# Mutations in a nanobody designed against a G/U mismatch-specific DNA glycosylase

The starting design is a nanobody (VHH) modelled against a largely helical surface of the G/U mismatch-specific DNA glycosylase from Pseudomonadota.

Target sequence: MSEGLDDILAPQLDVVFCGINPGVTAAAQGHHFAGRGNRFWRTLHLAGFTSHQLQPEQDQDILRHGCGLTAVVQRPTARADQLSAHEFVAAAAAFEQKIAGIAPRFVAFLGKAAYCALSDQRDAAWGPQPKTFGNAAVWVLPNPSGRNRGFSLEQLVAEYSQLYVALGARLF

Starting design: EVQLVESGGGLVQPGRSLTLSCAASGFSISRYLTGWYRQAPGKQRELVAAIYLTVTIYADSVKGRFTISRDNAKNSIYLQMNSLRPEDTALYYCAAGRVVFREDYWGQGTQVTVSS

Here is the predicted structure of the unmutated complex.
Amino acid sequence: MSEGLDDILAPQLDVVFCGINPGVTAAAQGHHFAGRGNRFWRTLHLAGFTSHQLQPEQDQDILRHGCGLTAVVQRPTARADQLSAHEFVAAAAAFEQKIAGIAPRFVAFLGKAAYCALSDQRDAAWGPQPKTFGNAAVWVLPNPSGRNRGFSLEQLVAEYSQLYVALGARLF
Amino acid sequence: EVQLVESGGGLVQPGRSLTLSCAASGFSISRYLTGWYRQAPGKQRELVAAIYLTVTIYADSVKGRFTISRDNAKNSIYLQMNSLRPEDTALYYCAAGRVVFREDYWGQGTQVTVSS
Repeated sequence: MSEGLDDILAPQLDVVFCGINPGVTAAAQGHHFAGRGNRFWRTLHLAGFTSHQLQPEQDQDILRHGCGLTAVVQRPTARADQLSAHEFVAAAAAFEQKIAGIAPRFVAFLGKAAYCALSDQRDAAWGPQPKTFGNAAVWVLPNPSGRNRGFSLEQLVAEYSQLYVALGARLF
Repeated sequence: EVQLVESGGGLVQPGRSLTLSCAASGFSISRYLTGWYRQAPGKQRELVAAIYLTVTIYADSVKGRFTISRDNAKNSIYLQMNSLRPEDTALYYCAAGRVVFREDYWGQGTQVTVSS
């Protein structure tokens, strides 16, 4: 039996949001971004991706908004820094194949760490990236966790809105 | 009924400026991604600029010359076009959409002609 958190995916989504791995609260509740203080659902709504603020129990409904949710590593931890580099590297090829099979227009990494490790970079800019991943265009967004003290809610919304606008300009 | 009505097009000489306006009715632009697109004869319609909340994007060909803005109280979107060039000649359309619903509305367009 899986101890992780199931992906929320469908073919040809507009955006797949990708975390590093599930938090223990989200995994225990069986819902993405269910941890107290996580700002993902509110940020997604305020940035324009959903018509109303979804609750974690409604996470499957994100598919109706053209978005999906996944993680590079499926094992839950209390903090992402508890993942070994070995686990991450071992998951990377299968993860890229999964993205290629879904064929989303964008993959949005939630934080720099996963993207930098997958792309063999020391750092990356926020926003669009020059190379694709699994044939999808890549964005790097700030981690929406309430523990990310580097970004206020307003700053998160501004960064996520840039992806929303980039997506919308292509769909008109 | 939803409407987008462009105005402000015309004939101008190269190097001059022009302001396009788009008045929206039947909906609030604050909830929509709004923008300007243009189509030159024999070409595909292309994005010029778009705005949502505080975020703007521009086509590379107009960056530094064109500025999109909007006034939610007047329910209107604007395009300030400076340093106009002959290749900016096109029919300019105002558009508004909600990305996740694939919902979009278009104006009828206003002609901009840049010529000596």

All structures and outcomes here are computed, and none is measured experimentally. Numbering is sequential along each chain and follows no antibody scheme.

In the binder's CDR2, Y52, V55 and I57 gather around target V165. In CDR3, V99 lies against target Y164, L167, G168 and L171, with a backbone hydrogen bond to Y164, while R102 forms a salt bridge with target D14. Target F172 meets binder L33 (CDR1), D104 (CDR3), and framework residues Y37 and W106.

Each variant is compared with the parent sequence, the best design up to that point.

## Y52A and V100T

Y52A with V100T is predicted to diminish binding sharply. In the parent, Y52 contacts target A47, G48, Y164 and V165, and V100 contacts target F49 and H65. The variant has no reliable pose, so either the lost ring or the added polarity could be responsible.

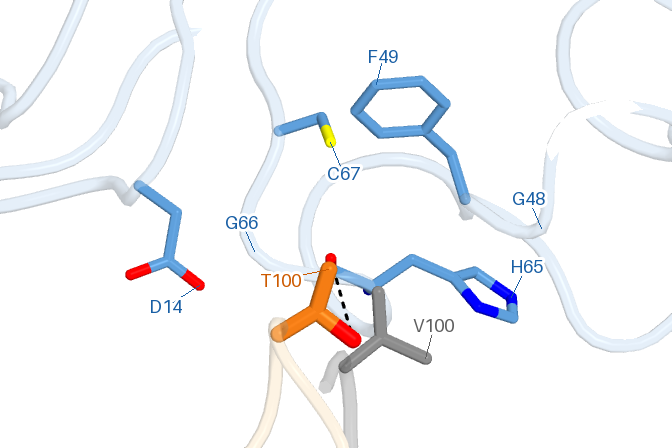
V100T near target F49 and H65, with the old side chain gray, the new one orange and target residues blue. The close-ups each come from a single predicted structure, whose polar contacts are dashed; a bond that most other predictions lack is treated as absent in the text.

## L33Y and A96Y

Combining L33Y and A96Y greatly diminishes predicted binding. Binder L33 rests on target V165, G168 and F172, while A96 in CDR3 only grazes F172. Two tyrosines may crowd this space, although the variant cannot be placed well enough to tell.

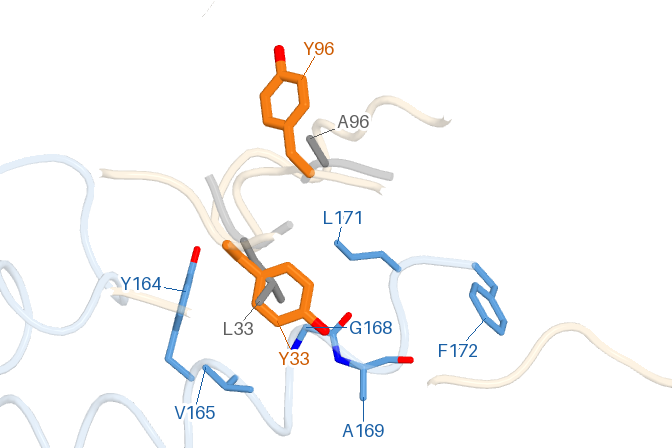
L33Y and A96Y near target V165, G168 and F172.

## Y52W and R102K

Y52W with R102K leaves predicted binding about level, and the parent stays. Tryptophan hydrogen-bonds to the backbone of target A47 but gives up contact with G48. Lysine preserves the salt bridge to target D14 and avoids arginine's close approach to the like-charged target R105.

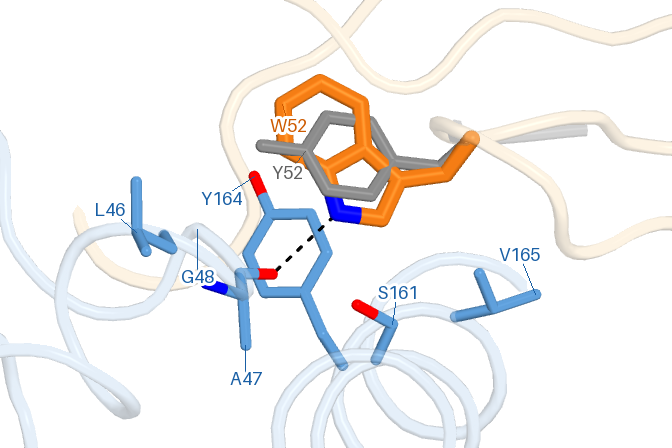
Y52W near target A47, Y164 and V165.

## V55M and R102K

V55M and R102K together are predicted to diminish binding severely, and no dependable pose emerges. The parent's V55 sits against target S161, Q162 and V165. Because R102K is tolerated alongside Y52W, the likelier cause is a methionine too long for this helix face.

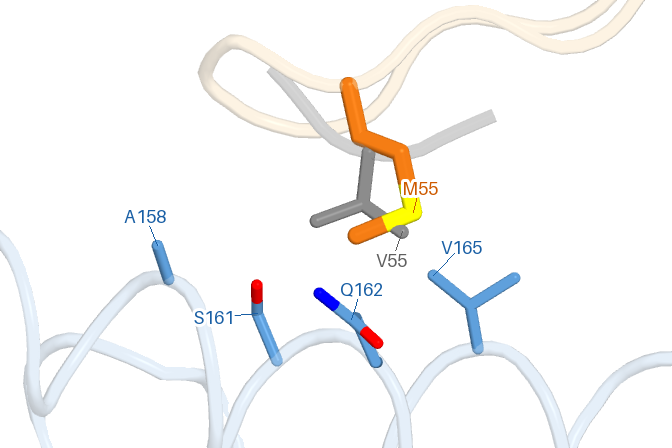
V55M near target S161, Q162 and V165.

## Y52D and D104Y

Predicted binding is essentially unchanged by Y52D with D104Y, and neither is kept. D52 only brushes target Y164 and V165, and binder V99 loses its hydrogen bond. Y104 stays on target F172, while binder Y37 and A95 gain contacts with target A169 and F172, respectively, which may offset the losses.

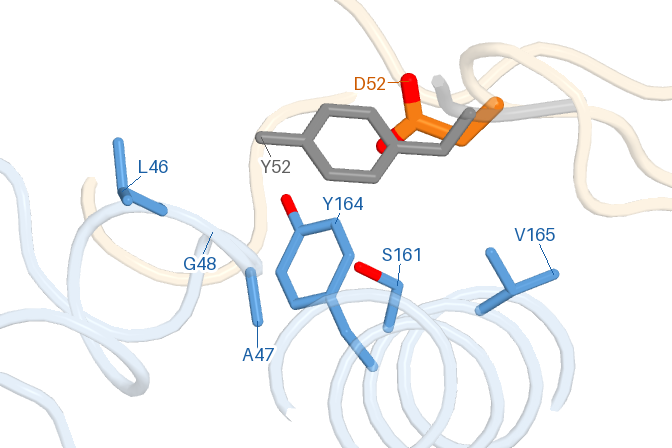
Y52D near target Y164 and V165.

## Y52I and V99I

Y52I plus V99I is expected to diminish binding strongly. Both parent residues touch target Y164, and the variant has no trustworthy pose. A branched isoleucine may substitute poorly for the flat ring at 52, but the two effects are not separated.

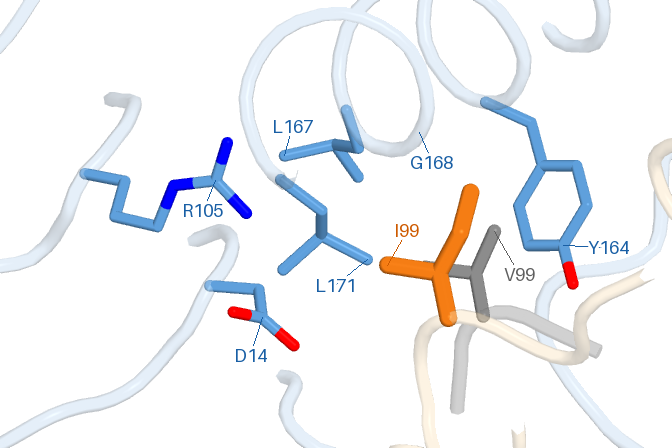
V99I near target Y164, L167 and L171.

## Y52F and V100A

Y52F with V100A is predicted to boost binding, and this variant becomes the parent sequence. F52 retains the tyrosine's contacts, suggesting that the hydroxyl is dispensable. A100 still touches target H65 but no longer reaches F49. These contacts do not explain the gain.

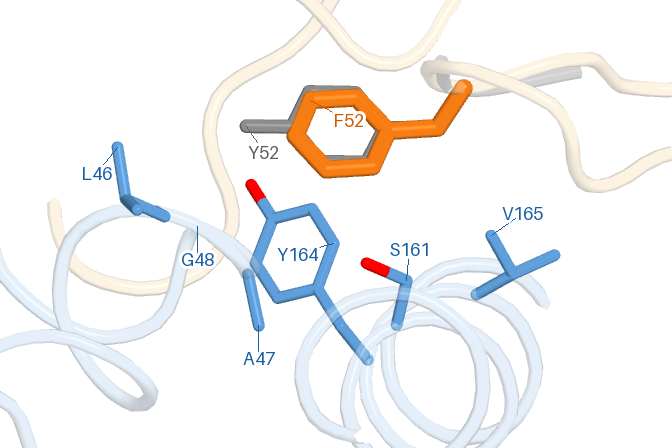
Y52F near target A47, G48, Y164 and V165.

## F52R and V99A

F52R with V99A diminishes predicted binding by a wide margin. No reliable pose is available, but arginine would bring charge to the largely nonpolar patch around target A47 and V165, and alanine would offer less surface to target Y164, L167 and L171.

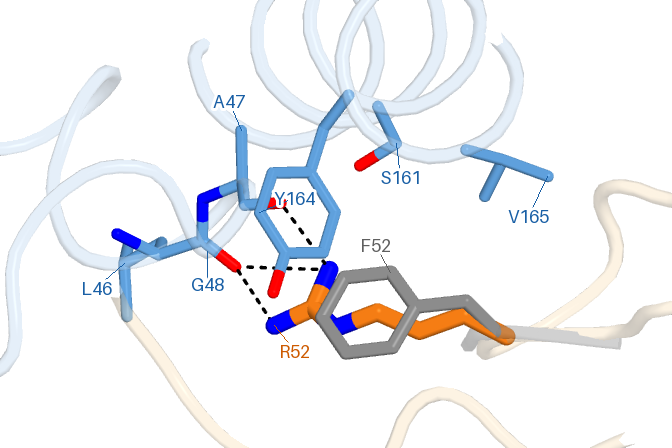
F52R near target A47, Y164 and V165.

## F52M and R102K

The F52M and R102K variant is predicted to diminish binding steeply, and its placement is uncertain. Since lysine can maintain the salt bridge to target D14, suspicion falls on replacing the rigid ring beside target Y164 with a flexible chain.

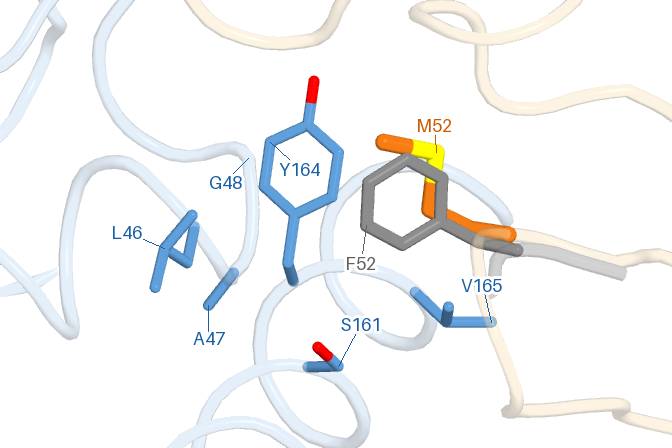
F52M near target A47, Y164 and V165.

## V99I and A100P

V99I with A100P boosts predicted binding, and both mutations carry forward. I99 keeps the backbone hydrogen bond to target Y164 and extends its packing to G168 and F172. P100 only skims target G48 to T50, H65 and Y164, though it may stiffen CDR3. The result suggests that the earlier loss with V99I reflects Y52I or that combination.

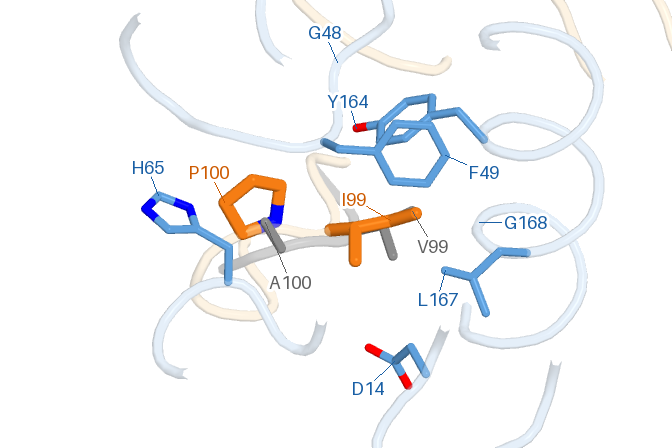
V99I and A100P near target F49, H65, Y164 and L167.

## L53N and G97L

L53N with G97L is predicted to boost binding greatly, giving a new parent sequence. Where L53 makes only glancing contact, N53 in CDR2 hydrogen-bonds to target S161 and the backbone of target L46. L97 in CDR3 rests on target F172, which the glycine hardly reaches.

Binder F52, P100 and F101 gain contacts with target S161, Y164 and H65, respectively, while binder L33 and W106 leave F172. Both the hydrogen bonds and the new packing plausibly contribute.

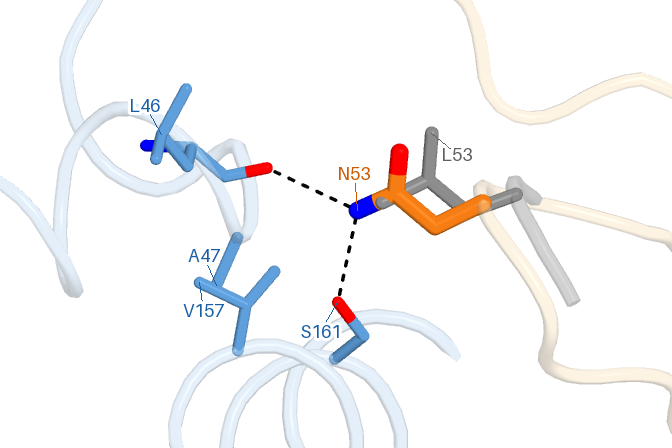
L53N near target L46 and S161.

## V55A and R102S

V55A with R102S is predicted to diminish binding. A55 keeps the valine's contacts, but S102 loses the salt bridge to target D14 and the parent's contact with target L171, the likelier cost. Binder F52 and P100 also lose some packing, although I57 gains target A169.

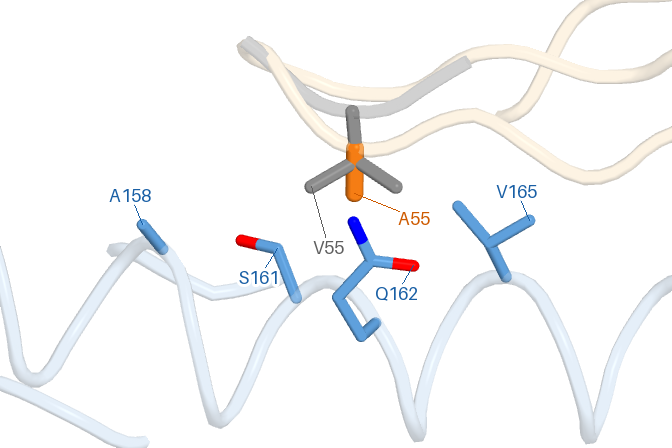
V55A near target S161, Q162 and V165.

## L97M and I99M

Introducing L97M and I99M sharply diminishes predicted binding. M97 adds contacts with target G168 and L171, just as M99 gives them up. Binder F52 loses target S161, and P100 loses target F49 and Y164. Flexible methionines may seat the loop less firmly than branched side chains do.

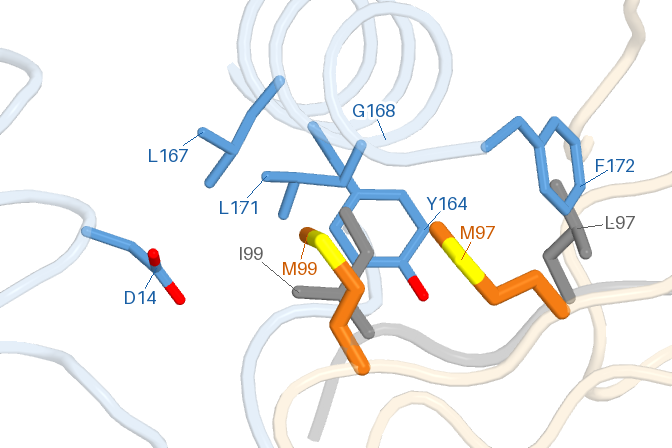
L97M and I99M near target Y164, G168, L171 and F172.

## R102T and E103D

R102T with E103D is expected to diminish binding heavily. Neither new residue holds a stable target contact, so the D14 salt bridge, the arginine's packing on L171 and the glutamate's light touch on F172 all disappear. As with R102S, the missing positive charge is a plausible cause.

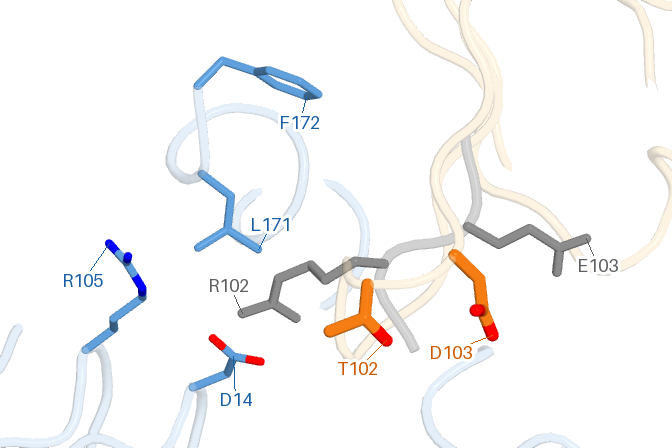
R102T and E103D near target D14, R105, L171 and F172.

## I57V and I99Q

Predicted binding is greatly diminished by I57V with I99Q. V57 still contacts target V165. Q99 gains a hydrogen bond to target D14 but loses the backbone bond to Y164 and the packing on L167, G168 and L171. A polar contact seems a poor exchange for that nonpolar fit.

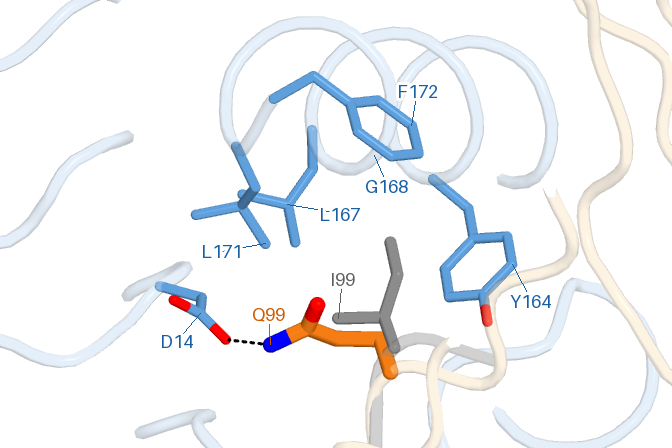
I99Q near target D14, Y164, L167 and L171.

## V55A and D104E

V55A with D104E is predicted to boost binding, and both are retained. A55 still meets target S161, Q162 and V165, E104 still meets target F172, and binder F52 loses target S161. The contacts leave the gain unexplained, but the outcome further implicates R102S in the earlier V55A variant.

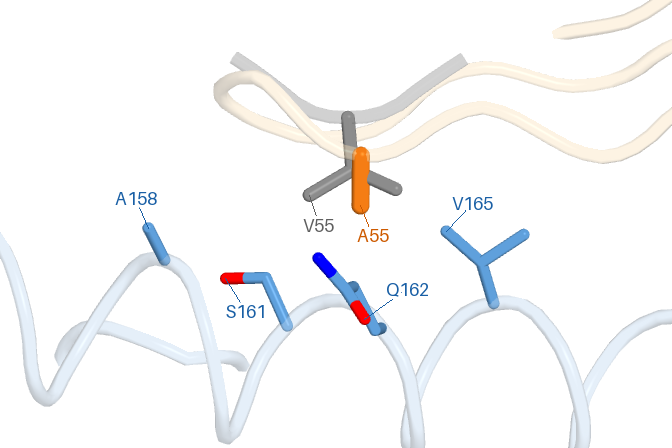
V55A beside target A158, S161, Q162 and V165.

## The resulting design and the target's preferences

The best design overall carries Y52F, L53N, V55A, G97L, V99I, V100P and D104E. Its interface is modelled with confidence, and its predicted binding far exceeds that of the starting design.

Final design: EVQLVESGGGLVQPGRSLTLSCAASGFSISRYLTGWYRQAPGKQRELVAAIFNTATIYADSVKGRFTISRDNAKNSIYLQMNSLRPEDTALYYCAALRIPFREEYWGQGTQVTVSS

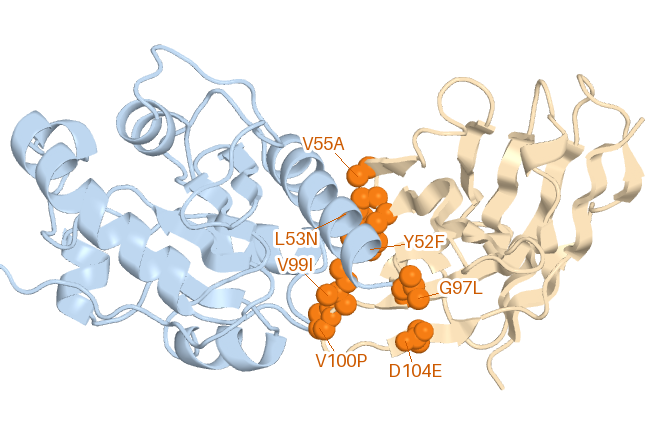
The final complex, with the target pale blue, the binder pale orange and side chains that differ from the start as orange spheres.

The predictions favor nonpolar coverage of the target from Y164 to F172, with polar contacts at the edges. At the center, they favor binder isoleucine at 99, hydrogen-bonded through its backbone to target Y164, leucine at 97 against target F172, and phenylalanine at 52. Tryptophan and aspartate are tolerated at 52 in their particular pairings, so a ring is not an absolute requirement.

At the edges, the favored binder has asparagine at 53 for target L46 and S161, and a positive side chain at 102 for target D14. Compact residues suit binder positions 55 and 100, and glutamate is accommodated at 104.

The predictions discourage methionine at binder 55, alanine, methionine or glutamine at 99, short neutral residues at 102, and paired tyrosines at 33 and 96. Variants with alanine, isoleucine, methionine or arginine at 52 also fare poorly. Because every variant carries two mutations, each single-position preference remains an inference.